# Exploring a nanobody interface, substitution by substitution

The target is a cytosolic 5'-nucleotidase 1A-like protein from Ovalentaria.

Target sequence: LRVAFDGDAVLFSNESERVFKRGLQAFLEHEEEKVKDPMNQGLFKTFLEVLERLKKKLKDPNDPYKKCPIRTYLVTSRDGGCGGYRAFNTLRMWGLRVDEAVFLGGSKKGPTLEKIRPHIFFDDQQSHVEAALKVGTVACHVPISSE

Starting nanobody, numbered sequentially along the chain: QVQLVESGGGLVQAGDSLRLSCAASGRSVDDYLMAWFRQAPGKEREFVAAIYPYYNFTYYADSVRGRFTISKDNAKNTVNLRMNSLKSEDTAIYYCAATKEDIIPGKMGVREYDYWGQGTQVTVSS

Predicted structure:
Amino acid sequence: LRVAFDGDAVLFSNESERVFKRGLQAFLEHEEEKVKDPMNQGLFKTFLEVLERLKKKLKDPNDPYKKCPIRTYLVTSRDGGCGGYRAFNTLRMWGLRVDEAVFLGGSKKGPTLEKIRPHIFFDDQQSHVEAALKVGTVACHVPISSE
Amino acid sequence: QVQLVESGGGLVQAGDSLRLSCAASGRSVDDYLMAWFRQAPGKEREFVAAIYPYYNFTYYADSVRGRFTISKDNAKNTVNLRMNSLKSEDTAIYYCAATKEDIIPGKMGVREYDYWGQGTQVTVSS
């Protein structure tokens, strides 16, 4: 079972997406200023917590090299700068992990999703959901919280 | 500690590609923030690329972004630097470095790294 998540407004709050509405420069400055500060949680943080507990229960204590039947992926538009660092550091500070993370830096998600072939993908942006569907990926649109 | 040995340097023509390797012994490369630095004749040692112990997250100096790729090979316990579209400005001694410190992007300085290799010469002729 392969489960893929967008970062912002899915695992993390939509704080940085709101800043991005003021432009790329505002986003870059915000992320540099906040680079050591973890993001607030999004709706799917608790879901990832449950998946991580389930993965631990599915590990064979007698065979530590046996592949877990559940794999988790972060697929984010953040790149290798402070925004990308902030994303993996937020997971680390929460004591959570994904099995793989992809930092796209503006590249489209479709080719990456086609390579991963997740069984389900969660993203708050309708265009990303539509791009996933075009490559045969089951995708769920995550509504942005109004609160 | 970890001991680091670079290899793969040599003389190449502008536009060519070259692959450097940094073999680590004593400790796993996954325990460290690994980096490549370079020192051109008459210049100070400068940051080239880093790969974090988490998620293969990478960070590059602006002068090499898009041309160079840093990666790990856990089976060989190496960190590699694939250098494409080489220019005469890339001529330098290339050093592999390692630290356990948590360094943010944009703060990759020489004094932040605890372990260093001996260096490998890369010469790019026009």

All structures and binding outcomes here are computational estimates, and none has been measured.

## Round 1: Y55D

The binder's Tyr55, in CDR2, lies against target Phe88, Val98 and Ala101 and hydrogen-bonds to the Val98 backbone. Can aspartate take its place?

The substitution is predicted to be strongly deleterious, and no reliable binding pose emerges. A short, charged side chain probably cannot cover this nonpolar patch or reach the backbone.

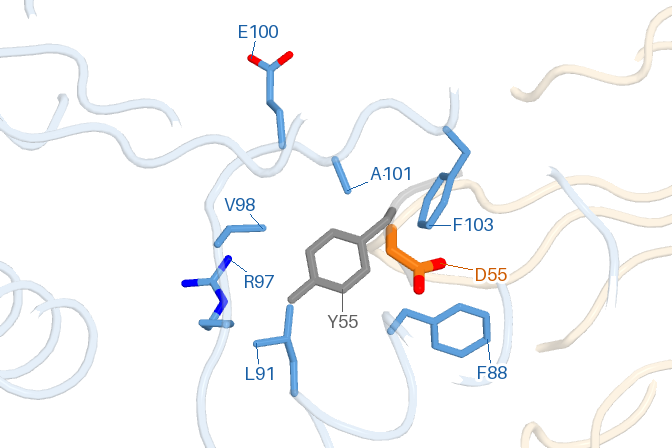
Y55D overlaid on the earlier pose near target Phe88, Val98 and Ala101, with the old side chain gray, the new one orange and target residues blue. Only one of the repeated predictions is pictured each time, with dashes for its possible hydrogen bonds; a bond that most other predictions lack is treated as absent in the text.

## Round 2: G109R

Gly109, in the binder's CDR3, makes no consistent target contact. What does arginine do there?

It is expected to hurt. Arg109 finds no lasting partner either, so contacts do not explain the result. The loop may need glycine's backbone freedom.

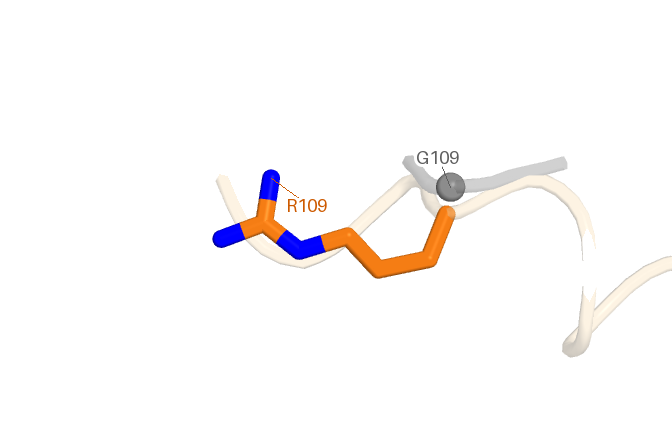
G109R, with no target residue close enough to draw.

## Round 3: S28T/I104P/G106N

The binder's Ile104 rests on target Val35, Lys36 and Tyr85, while Ser28 in CDR1 and Gly106 in CDR3 have no regular partners. How do threonine at 28, proline at 104 and asparagine at 106 fare together?

The combination is predicted to be beneficial and becomes the best design so far. Thr28 stays out of contact, and Pro104 keeps isoleucine's partners. Asn106 hydrogen-bonds to the target's Glu32 backbone and touches Cys82, while binder Pro105 shifts from target Gly81 to Cys82. A stiffer, better-anchored loop is plausible, but no single substitution can take the credit.

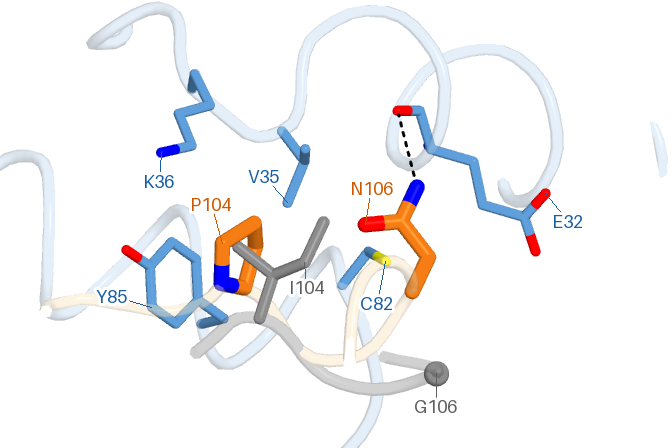
I104P and G106N with target Glu32, Val35, Lys36, Cys82 and Tyr85.

## Round 4: Y52S/Y55E/D102Y

The binder's Tyr52 leans on target Tyr85 and Phe88, and Tyr55 covers the Val98 patch. In CDR3, Asp102 hydrogen-bonds to target Tyr85 and forms a salt bridge with Arg92. What follows from serine, glutamate and tyrosine, respectively?

The variant scores far below the best design so far, with no dependable pose. Losing two aromatic rings and a charge pair could each contribute.

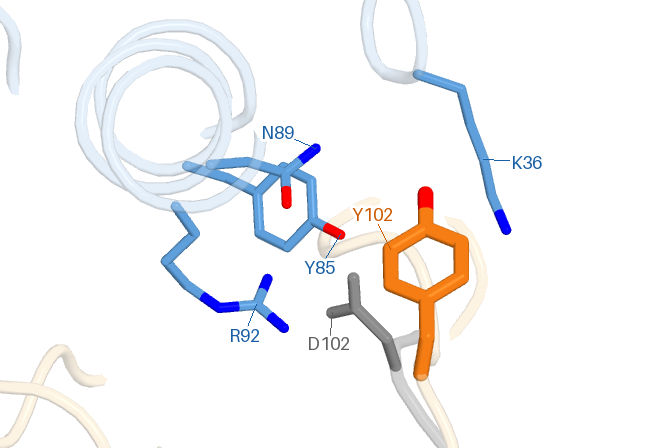
D102Y overlaid on the earlier pose, with target Lys36, Tyr85 and Arg92.

## Round 5: I103Q

The binder's Ile103, in CDR3, only grazes target Tyr85. Does a polar glutamine matter here?

The change is predicted to be deleterious and is dropped. Gln103 still grazes Tyr85, and binder Pro105 and Asn106 even gain packing against target Gly81 and Glu32, respectively. The contacts leave this outcome unexplained.

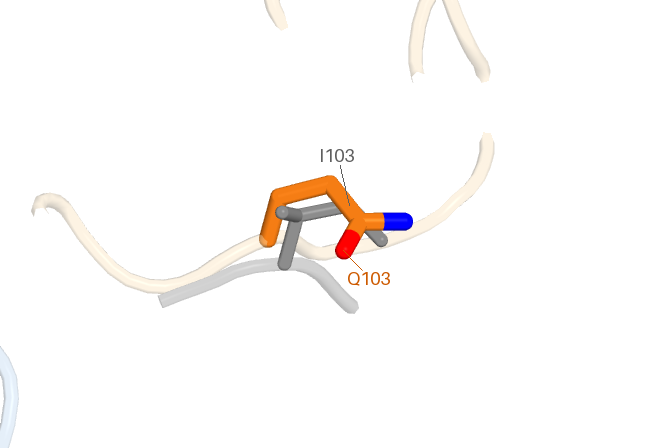
I103Q, with no target residue within drawing distance.

## Round 6: Y54W/F57Y/N106G

In CDR2, Tyr54 touches target Phe88 and hydrogen-bonds to Arg92, while Phe57 nestles among target Gly80, Gly84, Tyr85, Phe88 and Phe103. Binder Asn106 contacts target Glu32 and Cys82. What happens with larger aromatics at 54 and 57 and glycine at 106?

Together they are expected to hurt badly, leaving the pose uncertain. Crowding in CDR2 or the loss of asparagine's contacts might be responsible.

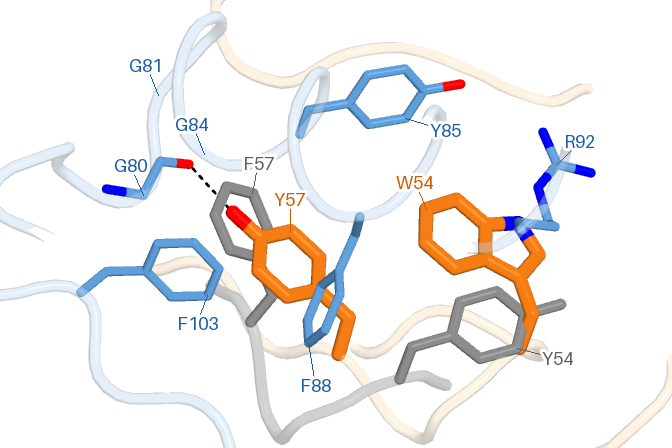
F57Y and Y54W with target Gly84, Tyr85, Phe88, Arg92 and Phe103.

## Round 7: Y55I/F57N/T58N

The binder's Tyr55 and Phe57 both contact target Phe88, and neighboring Thr58 brushes Gly80. Will isoleucine and two asparagines serve instead?

This design scores well below the best so far, and its placement is unresolved. Removing both rings probably strips away too much nonpolar packing.

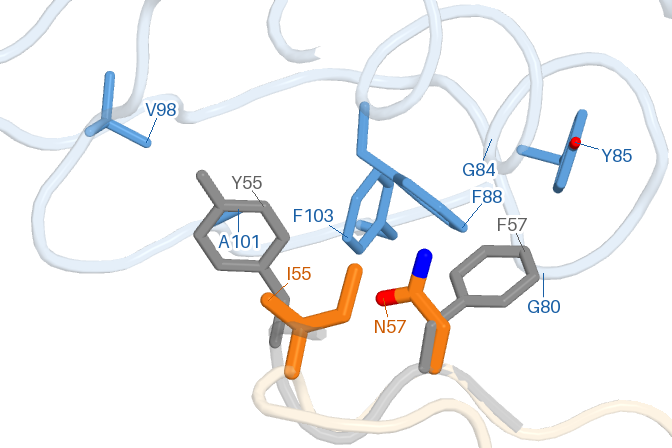
F57N and Y55I overlaid on the earlier pose, with target Tyr85, Phe88, Val98 and Phe103.

## Round 8: P104A

The binder's Pro104 sits against target Val35, Lys36 and Tyr85. How does the smaller alanine compare?

It is predicted to be highly deleterious. Ala104 keeps Val35 and Tyr85 but loses Lys36, and binder Pro105 leaves target Cys82. Less surface and a looser backbone may both unsettle the loop.

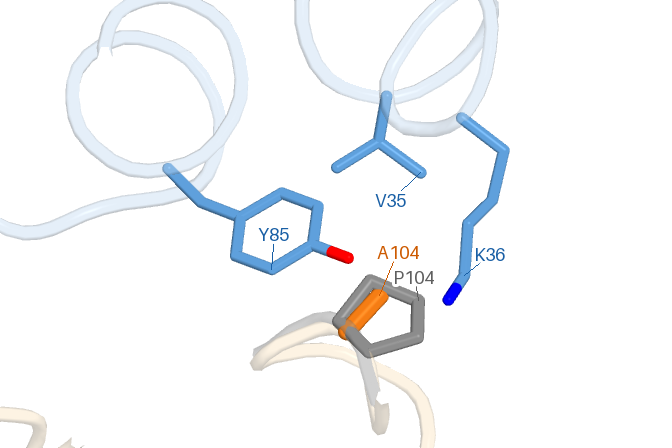
P104A beside target Val35, Lys36 and Tyr85.

## Round 9: F57D

The binder's Phe57 occupies a site lined by two target glycines and three aromatic rings. What does aspartate make of it?

A large loss in binding is expected, and no convincing pose remains. Burying a carboxylate here would likely cost its hydration with little in return.

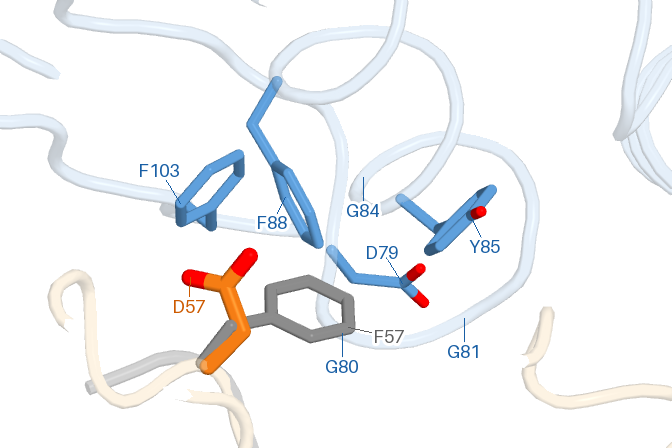
F57D overlaid on the earlier pose, with target Gly80, Gly84, Tyr85, Phe88 and Phe103.

## Round 10: Y59F

Tyr59, in the binder's CDR2, rests on target Gly81. What if it loses its hydroxyl and becomes phenylalanine?

The substitution is predicted to be neutral, and tyrosine stays. Phe59 makes the same contact, suggesting that the hydroxyl adds little.

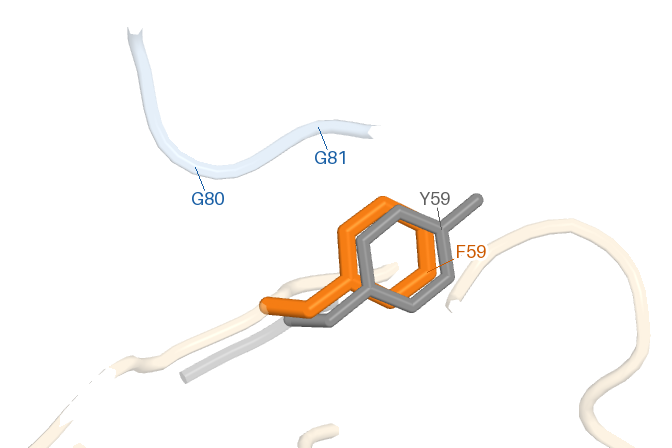
Y59F next to target Gly80 and Gly81.

## Round 11: F57L/P104S/P105R

The binder's Phe57 fills its aromatic site, Pro104 meets target Val35, Lys36 and Tyr85, and Pro105 meets Cys82 and Tyr85. How do leucine, serine and arginine perform in their places?

They are expected to hurt severely, and the complex cannot be modelled with confidence. All three original rings touch Tyr85, so packing around it probably suffers.

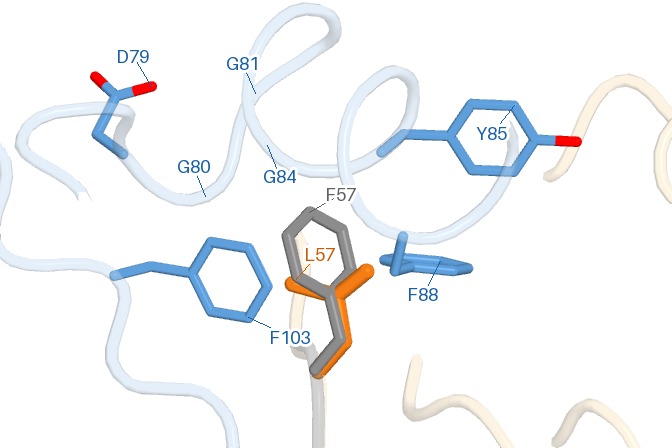
F57L overlaid on the earlier pose, with target Gly84, Tyr85, Phe88 and Phe103.

## Round 12: Y59N

The binder's Tyr59 still lies on Gly81 in a target loop. Does a small polar asparagine suit this spot?

It scores above the best design so far and is carried forward. Asn59 hydrogen-bonds to the target's Gly80 backbone, and binder Pro105 regains contact with Gly81. Glycines leave their backbone accessible, so an amide may gain more here than either aromatic ring.

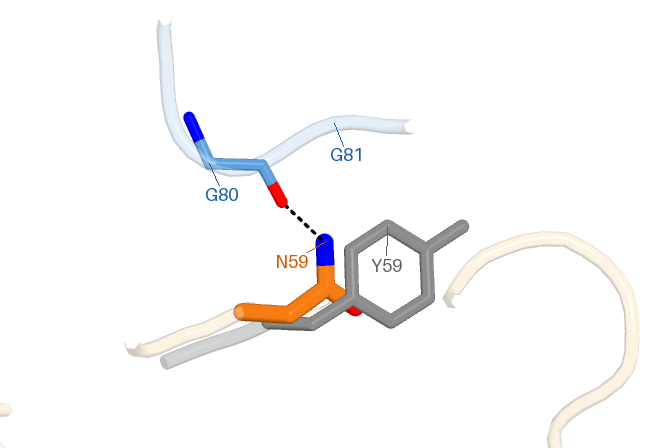
Y59N alongside target Gly80 and Gly81.

## Round 13: T58R

The binder's Thr58 makes only glancing contact with target Gly80. What does a long, positive arginine change?

Predicted binding is about the same, so threonine remains. Arg58 also just skims Gly80, suggesting that this side chain has little interface role.

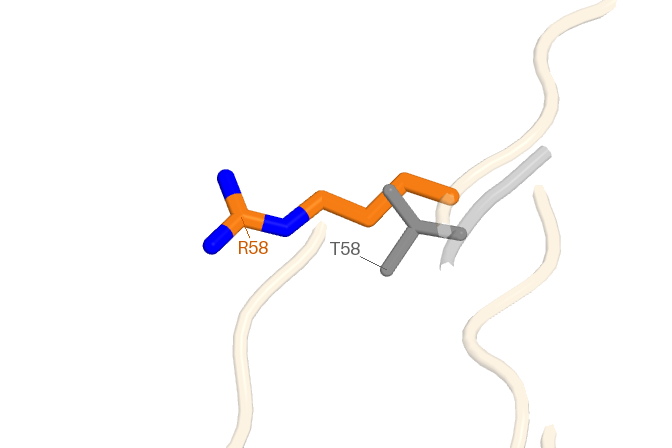
T58R, with no target residue near enough to show.

## Round 14: P104V

Can valine, similar in size, replace the binder's Pro104 against target Val35, Lys36 and Tyr85?

The swap is predicted to be strongly deleterious, with no trustworthy pose. Alongside the alanine result, this suggests that the present loop depends on proline's shape or rigidity, although the starting loop accommodated isoleucine.

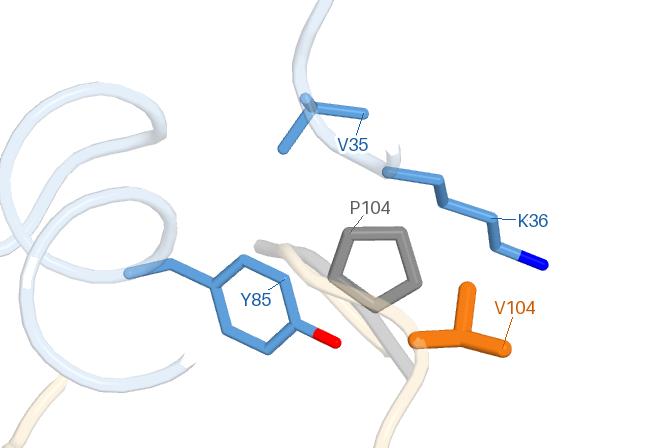
P104V overlaid on the earlier pose, with target Val35, Lys36 and Tyr85.

## Round 15: Y55R/F57V/T58F

The binder's Tyr55 and Phe57 span the target surface from Val98 to Gly80, with Thr58 at the edge. What comes of arginine at 55, valine at 57 and phenylalanine at 58?

The variant falls far below the best design so far and has no well-defined pose. A ring at peripheral position 58 apparently cannot make up for the two removed.

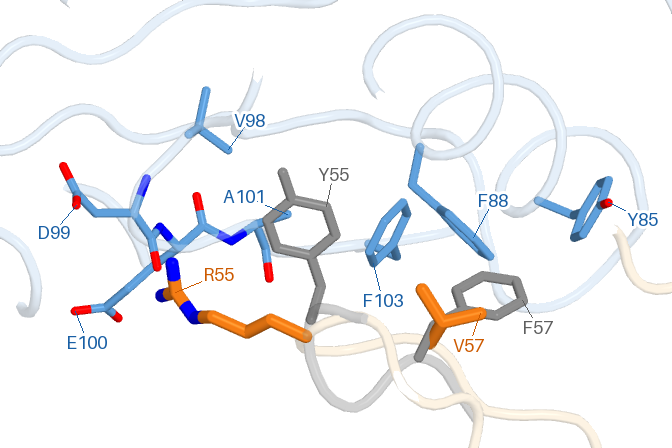
F57V and Y55R overlaid on the earlier pose, with target Tyr85, Phe88, Val98 and Phe103.

## Round 16: N59Y/P104I/K107R

The binder's Asn59 bonds to the target's Gly80 backbone, Pro104 touches Val35, Lys36 and Tyr85, and CDR3's Lys107 has no stable partner. What if 59 and 104 revert to tyrosine and isoleucine while 107 becomes arginine?

The set is expected to hurt greatly, and no clear pose is found. Giving up both the hydrogen bond and proline may explain this, though arginine's share is unknown.

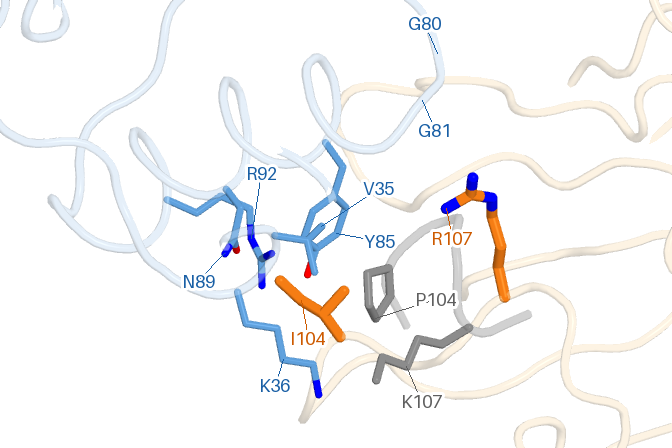
P104I and K107R overlaid on the earlier pose, with target Val35, Lys36 and Tyr85.

## Round 17: Y54D

The binder's Tyr54 lies against Phe88 and Arg92 on a target helix. How does aspartate fare here?

It is predicted to be beneficial and joins the best design so far. Asp54 retains the Phe88 contact and forms a salt bridge with Arg92. That positive partner probably explains why aspartate suits this position, unlike the largely nonpolar sites at 55 and 57.

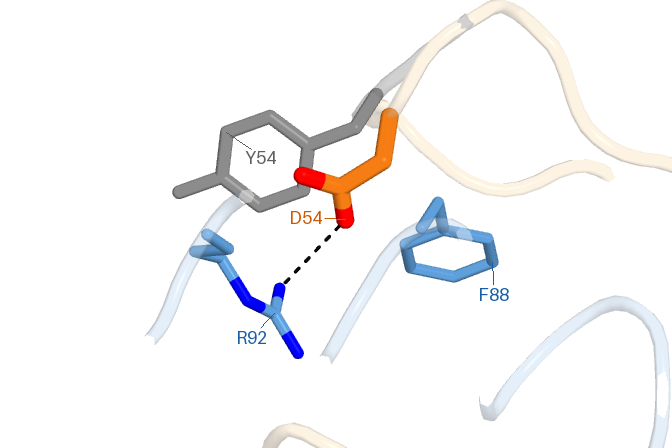
Y54D with target Phe88 and Arg92.

## Round 18: Y52V

The binder's Tyr52 presses against target Tyr85 and Phe88. Is nonpolar valine enough for that job?

Valine scores far below tyrosine, without a credible pose, and is discarded. It is probably too short to bridge the two target rings.

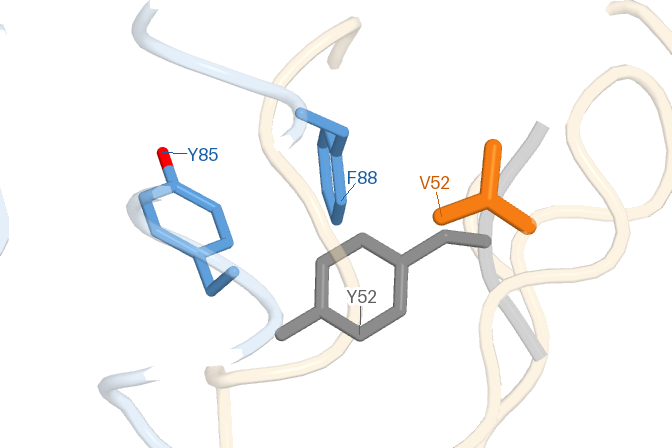
Y52V overlaid on the earlier pose, with target Tyr85 and Phe88.

## The resulting design

The overall best comes from round 17 and carries S28T/Y54D/Y59N/I104P/G106N. It scores far above the start, with a confidently predicted interface.

Final sequence: QVQLVESGGGLVQAGDSLRLSCAASGRTVDDYLMAWFRQAPGKEREFVAAIYPDYNFTNYADSVRGRFTISKDNAKNTVNLRMNSLKSEDTAIYYCAATKEDIPPNKMGVREYDYWGQGTQVTVSS

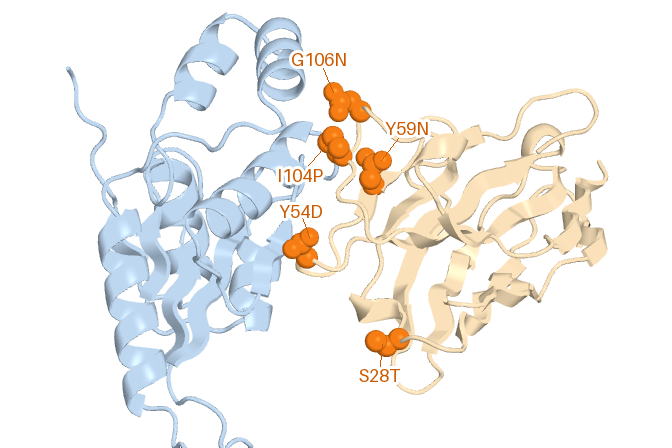
The whole final complex, with the target pale blue, the binder pale orange and side chains differing from the start as orange spheres.

## What this target wants

The predictions favor aromatic binder residues around the target's helical Tyr85 and Phe88: Tyr52 across both rings, Phe57 reaching Phe103, and Tyr55 extending to the Val98 backbone and Ala101.

Around this core, they favor polar groups with specific partners. Binder Asp54 and Asp102 both pair with target Arg92, and in the final model Asp102 also engages Lys36 and Tyr85. Binder Asn59 bonds to the target's Gly80 backbone.

In CDR3, the models prefer Pro104 against target Val35, Lys36 and Tyr85. Pro105 and Asn106 also pack against target Cys82, though neither was tested alone and Asn106's hydrogen bond is absent from the final model.

The predictions argue against shrinking the core aromatics, placing charge at binder positions 55 or 57, or replacing Pro104. Little contact does not guarantee freedom either: position 58 tolerates arginine, but I103Q and G109R are both expected to hurt.